Student: The target is a phosphoesterase from Acidaminobacter, possibly just one domain of it.

Target sequence: MIVISDTHGERSWIQKALERHPDADVVVHCGDFASDLEVVKGAPVEVVSVAGNVMDLHNGLVPPENRAEERLLVYEGVRILLTHGHRYDVKHTLNNLFYRALEEQAALVLFGHTHVALKLQHEGITFLNPGSPARPRGGRPGYGLIEIKSGEFTCQLFTF

Starting minibinder: QPLSPEARRLLERLRRTIEREGSEEAVDRAASEAAAYLREKGDTSGIRELRIAYQAWLRRLREQ

Structure prediction before any mutation:
């Protein structure tokens, strides 16, 4: 599972991440702009996304389920909360997002919005923000990689 | 499922702390205590009430 966010119309970053991980079967986009996933249309991958906080002029190309504000995903018994994060005030605190994850019994939270790459474990919940490859705040363009097997997962942050 | 008496008490304490304009530290402490209890009991409805109260407080805080 490739995790990318905040591509802001620079869709080639998604193609680059997929080229680095040709065995990936899922690409997750945490918002701003989910329509950038069009660049991998026709590749043998599942595409999953949520809406961000910035208007996406190509949002009509995104299937309805991939335009949701938030999604709960289950892969091999792992409950994953997917949200852009802008509605949880993630630029100030992760506490509200943490309570949302507790409410949904999520083991893993994927989010964006801050443009800051983050991997954090808190109270048995893993939080992953891949940052923004287009407009990173500190550091280099990057993405996340998640491997899920038999109810367990690993998370890694990569740079381009 | 209905809230246990302890769950109701912890959530009410959080709400009172927010209403009395408690410090961010005091609100976070009350929320953390409620969350720990509710999580231990698997009370996801109680956690939802906690989140809604906390989110409303954060919204007011940022509007000032």
């Amino acid at each position: 599972m490739i995790v990318i966010s905040d591509t802001h119309g620079e869709r080639s970053w998604i193609q680059k991440a997929l080229e680095r991980h040709p065995d990936a079967d899922v690409v997750v986009h945490c918002g701003d702009f989910a329509s950038d996933l069009e660049v991998v249309k026709g590749a043998p991958v599942e595409v999953v996304s949520v809406a961000g906080n910035v208007m996406d002029l190509h949002n009509g190309l995104v299937p309805p389920e991939n335009r949701a504000e938030e999604r709960l995903l289950v892969y091999e018994g792992v409950r994953i909360l997917l949200t852009h994060g802008h509605r949880y005030d993630v630029k100030h605190t992760l506490n509200n997002l943490f309570y949302r994850a507790l409410e949904e019994q999520a083991a893993l939270v994927l989010f964006g919005h801050t443009h800051v790459a983050l991997k954090l474990q808190h109270e048995g919940i893993t939080f992953l923000n891949p940052g923004s490859p287009a407009r990173p705040r500190g550091g280099r363009p990057g993405y996340g990689l998640i491997e899920i097997k038999s109810g367990e997962f690993t998370c890694q942050l990569f740079t381009f | 499922q209905p809230l246990s008496p302890e769950a109701r008490r912890l959530l009410e304490r959080l709400r009172r702390t927010i209403e009395r304009e408690g410090s961010e530290e005091a609100v976070d402490r009350a929320a953390s205590e409620a969350a720990a209890y509710l999580r231990e009991k698997g009370d996801t409805s109680g956690i939802r009430e906690l989140r809604i109260a906390y989110q409303a407080w954060l919204r007011r805080l940022r509007e000032q």

Tutor: All the structures and binding changes here are computed by a model rather than measured.

Student: Binder T44, in helix 3, rests against the target's Q105. What does T44→R do?

Tutor: Predicted binding is essentially unchanged, so the starting design remains the current lead. The arginine forms a salt bridge with target E104 and a hydrogen bond to the E103 backbone, but these may only make up for leaving Q105.

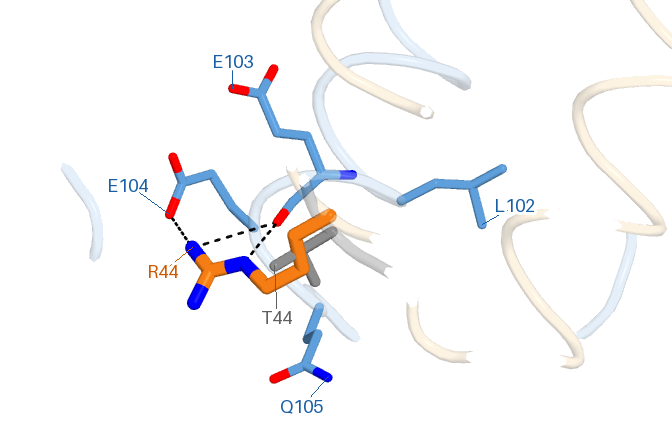
T44→R near target E103, E104 and Q105, with the old side chain gray, the new one orange and target residues blue. Only one of the repeated predictions is pictured each time, with dashes for its possible hydrogen bonds; the text counts only contacts that most of the models share.

Student: Y54, also in helix 3, hydrogen-bonds to target N95 and lies against N95, N96 and Y99. How about Y54→I?

Tutor: Predicted binding is much weaker, and the model cannot place the binder reliably. Isoleucine is hydrophobic, but probably cannot replace the broad ring or its hydrogen-bonding hydroxyl.

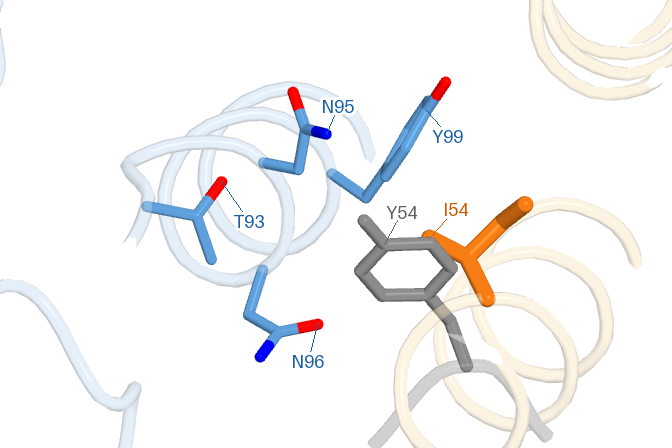
Y54→I with target N95, N96 and Y99.

Student: And Y54→E, putting a charged group among those same three target residues?

Tutor: That is expected to reduce affinity sharply, again with no trustworthy binding arrangement. Since neither a hydrophobic nor an acidic replacement serves, the site seems to favor tyrosine's combination of an aromatic face and a polar tip.

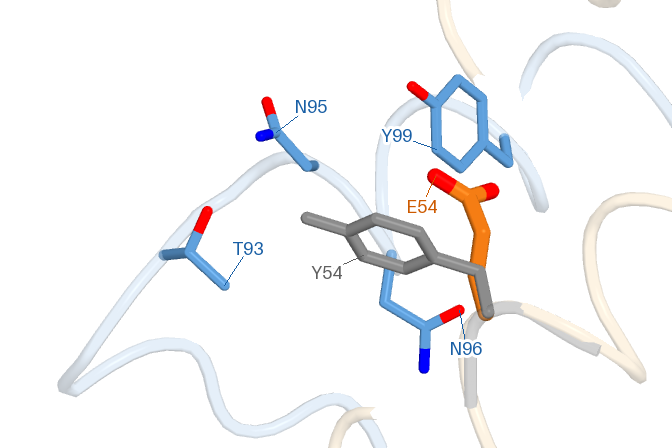
Y54→E superimposed beside target N95, N96 and Y99.

Student: Its neighbor Q55 sits against target N96. What happens with Q55→E?

Tutor: The variant is a poorer predicted binder. Glutamate only grazes target R87 and N96. It has glutamine's shape but cannot donate a hydrogen bond, and it may pay for partly burying a charge without forming a salt bridge.

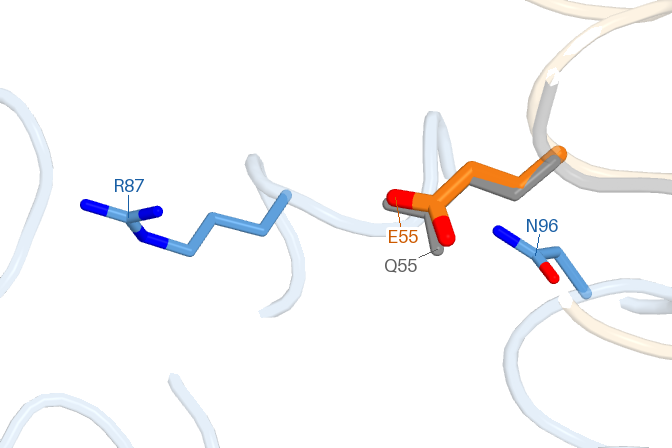
Q55→E with target R87 and N96.

Student: In helix 2, S32 just brushes target Y99. What about S32→A?

Tutor: Predicted binding is stronger, and this variant becomes the current lead. Alanine touches Y99 just as lightly, and binder Q55 loosens against N96, so the contacts don't explain the gain. Alanine favors helices more than serine does, and may steady the stretch where binder A31 and A35 meet Y99.

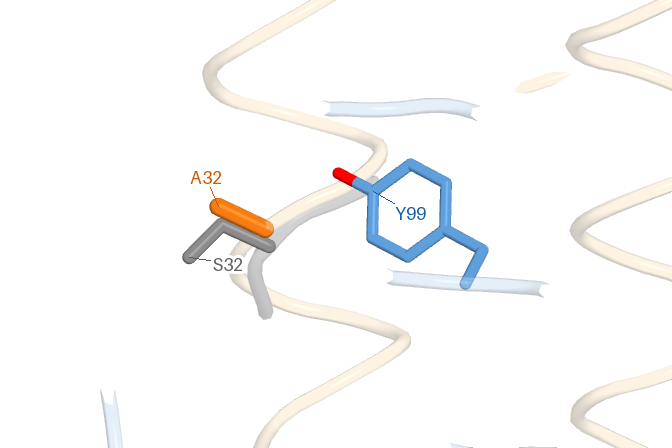
S32→A beside target Y99.

Student: L50, in helix 3, also lies against target Y99. How does L50→Y fare?

Tutor: It is predicted to destabilize the complex severely, leaving the binder's position uncertain. Several binder residues already surround Y99, so there is probably too little room for another ring.

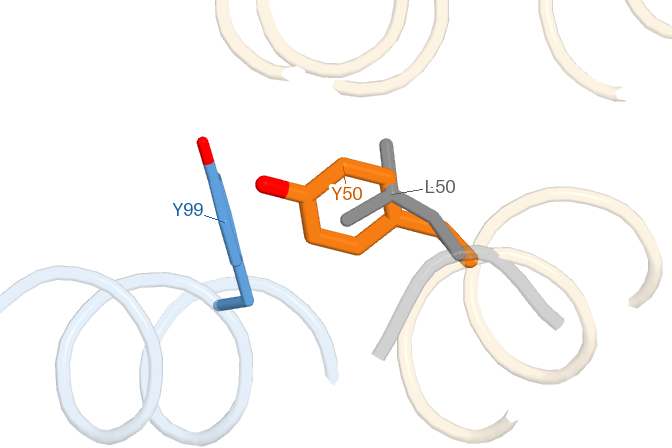
L50→Y superimposed beside target Y99.

Student: In the current lead, Q55 only skims target R87 and N96. What comes of Q55→N?

Tutor: Predicted binding is far weaker. Asparagine hydrogen-bonds to N96 and settles against it, while binder R62 gains contact with target D89, so the contacts don't account for the loss. Taken with the glutamate variant, this suggests that both glutamine's length and its neutral amide matter.

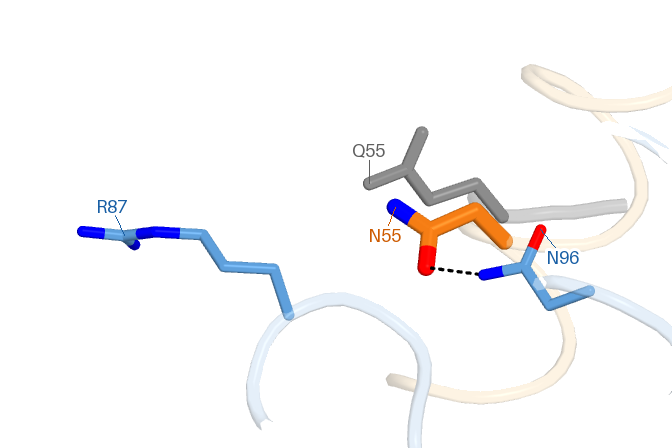
Q55→N with target R87 and N96.

Student: T44 still touches target Q105. What does T44→R do now that A32 is present?

Tutor: Expected affinity hardly moves, and threonine stays. Arginine again reaches target E104 and the E103 backbone. This position appears able to trade one set of contacts for another without net benefit.

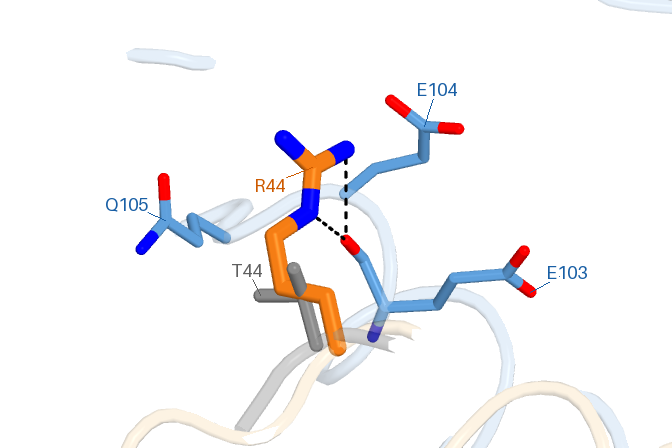
T44→R with target E103, E104 and Q105.

Student: Further along helix 3, L58 presses against target D89, T93 and N96. What about L58→N?

Tutor: This is expected to enhance affinity, and it joins A32 in the current lead. Asparagine touches those three residues only lightly. Binder Q55 now rests on N96 and binder R62 on H92, though binder E24 loses a hydrogen bond to H92. A neutral amide probably suits this polar patch better than leucine, and may let its neighbors settle closer.

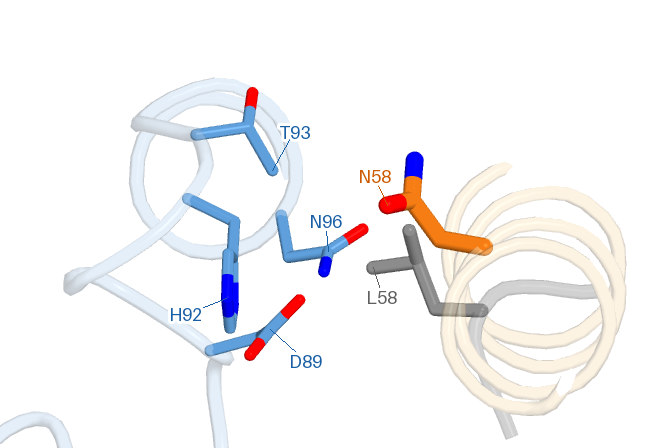
L58→N with target D89, H92, T93 and N96.

Student: L61, near the end of that helix, has no lasting contact with the target. And L61→R?

Tutor: Predicted binding stays about level, so leucine is kept. Arginine finds no steady partner either, which likely explains the indifference.

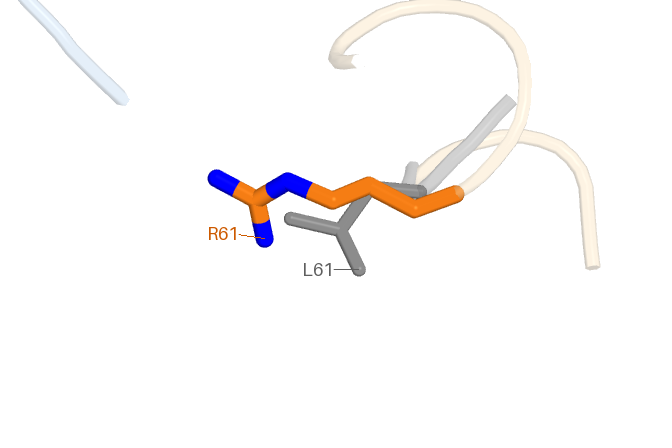
L61→R, with no target residue close enough to draw.

Student: D28, in helix 2, sits at the fringe of target N95 and Y99. What is the effect of D28→R?

Tutor: The result is a much poorer predicted binder, with no dependable placement on the target. Aspartate's faint contacts don't explain so large a drop. The added bulk or reversed charge may be responsible, but this substitution cannot separate the two.

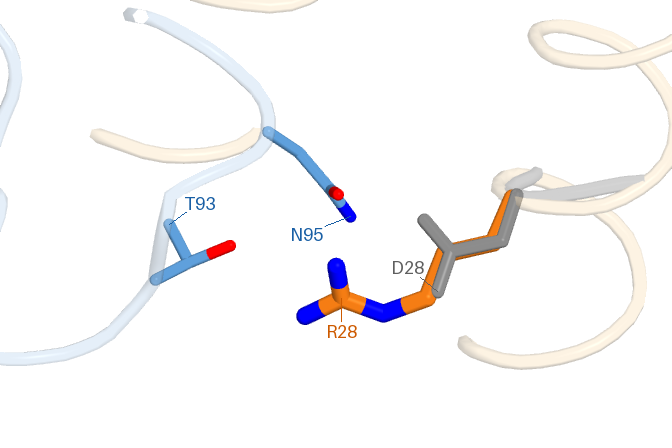
D28→R superimposed near target T93 and N95.

Student: E12, in helix 1, makes no consistent target contact. What about E12→D?

Tutor: There is no appreciable change in predicted binding, and the current lead stands. Aspartate keeps the charge and likewise stays clear of the target, so the interface probably notices little.

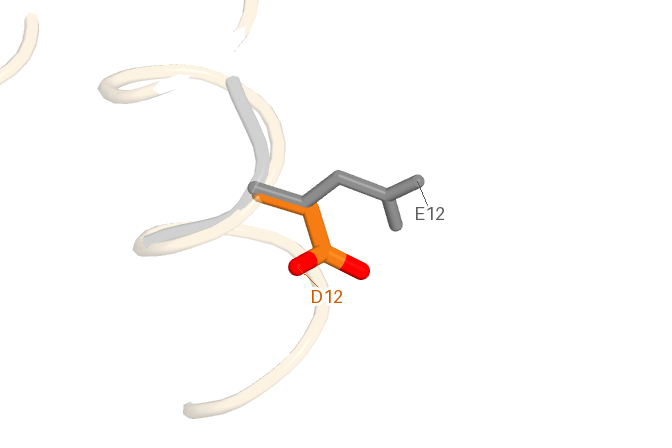
E12→D, with no target residue within drawing range.

Student: R48, in helix 3, lies against target E103. How does R48→A turn out?

Tutor: It is predicted to destabilize the complex greatly. The binder docks differently, and alanine has no steady contact with the target. A long, positive side chain beside acidic E103 may help fix the binder's orientation.

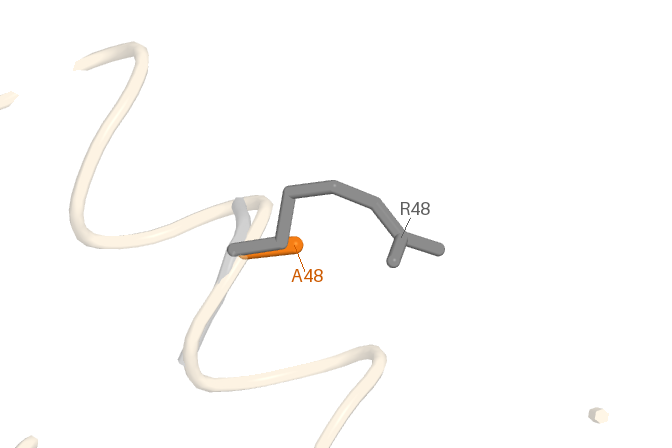
R48→A in an overlay, with no target residue near enough to draw.

Student: N58 lightly touches target D89, T93 and N96. What happens with N58→E?

Tutor: Expected affinity falls steeply. Glutamate hydrogen-bonds to target H92 and contacts T93, but brings its negative charge close to D89. Binder R59 gains bonds to D89 and the R87 backbone, while binder Y54 loses contact with N96. Repulsion from D89 plausibly outweighs the additions.

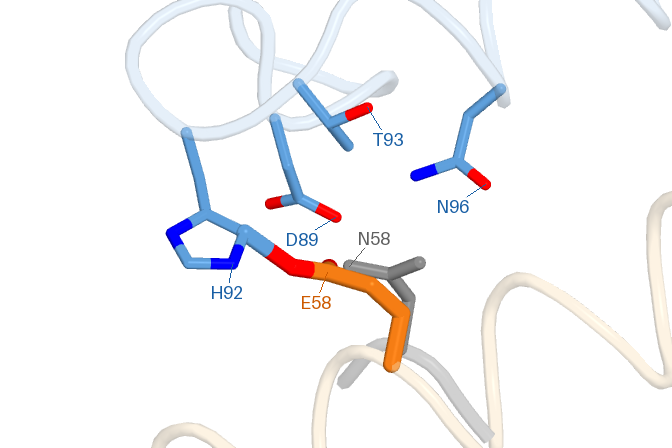
N58→E with target D89, H92, T93 and N96.

Student: And N58→Q, starting from those same light contacts?

Tutor: It is a comparable predicted binder, so asparagine remains. Glutamine just brushes target T93 and N96. As it is nearly glutamate's shape, this points to charge rather than length as the trouble with glutamate.

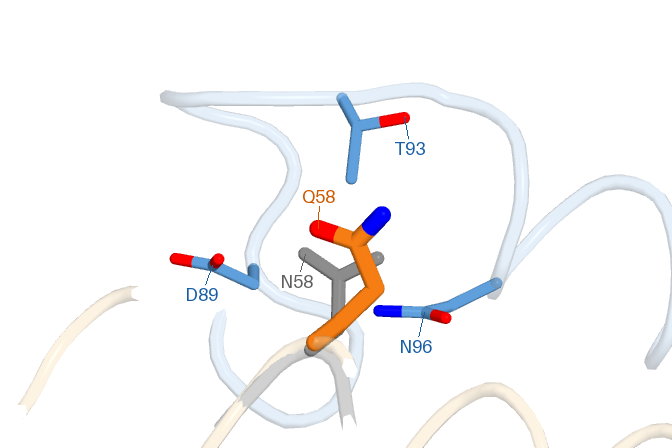
N58→Q with target D89, T93 and N96.

Student: R39, in helix 2, lies on target L102 and forms both a salt bridge and a backbone hydrogen bond with E123. What about R39→F?

Tutor: Predicted binding is drastically weaker. The binder shifts, and phenylalanine ends up against a different patch, the target's F33, S35, H58 and L61. A ring can supply neither bond to E123, which suggests those bonds help anchor the original arrangement.

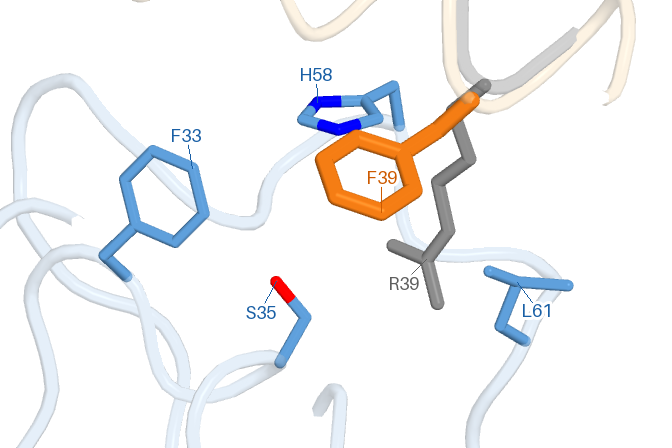
R39→F in an overlay with target F33, S35, H58 and L61.

Student: What does N58→F do, where asparagine skims target D89, T93 and N96?

Tutor: It is expected to reduce affinity, and the current lead is unchanged. The ring presses on target D89, H92 and T93, and binder R59 gains a salt bridge to D89. As with leucine, covering polar groups with a hydrophobic side chain may cost more than the contact repays.

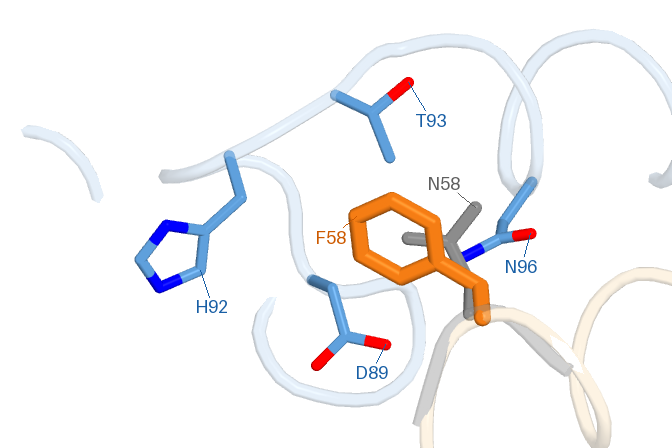
N58→F with target D89, H92, T93 and N96.

Student: Which design comes out best overall?

Tutor: The one carrying S32→A and L58→N. It is a better predicted binder than the starting design, and its interface is modelled with confidence.

Final sequence: QPLSPEARRLLERLRRTIEREGSEEAVDRAAAEAAAYLREKGDTSGIRELRIAYQAWNRRLREQ

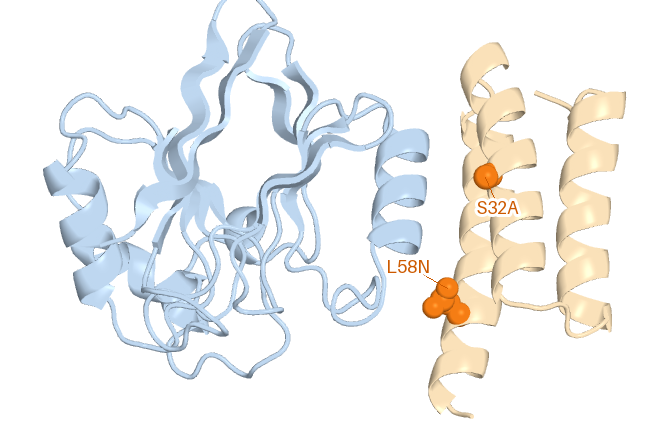
The whole final complex, with the target pale blue, the binder pale orange and the side chains that differ from the start as orange spheres.

Student: So what does this target want from a binder?

Tutor: The predictions favor a close fit from binder helices 2 and 3 around target Y99, supplied by A31, A35, L50, R51 and Y54. Binder position 54 favors tyrosine, which also engages target N95 and N96. Position 50 prefers leucine to a bulkier ring, and position 32 prefers alanine to serine.

Around that center, the model favors arginines facing the target's acidic residues: R39 at E123 and R48 at E103. Binder R51 and R62 form salt bridges with E103 and D89, and I47 lies against L102 and E103, though none of those three was varied.

At the polar patch of target D89, T93 and N96, neutral amides fare best: glutamine at binder position 55, where it also hydrogen-bonds to the R87 backbone in the final design, and asparagine or glutamine at 58. The predictions argue against glutamate at either position, asparagine at 55, hydrophobic side chains at 58 and arginine at 28. Positions 12, 44 and 61 tolerate the substitutions tried. Extra contacts alone are a poor guide here, since several variants gain hydrogen bonds or salt bridges with no rise in predicted affinity.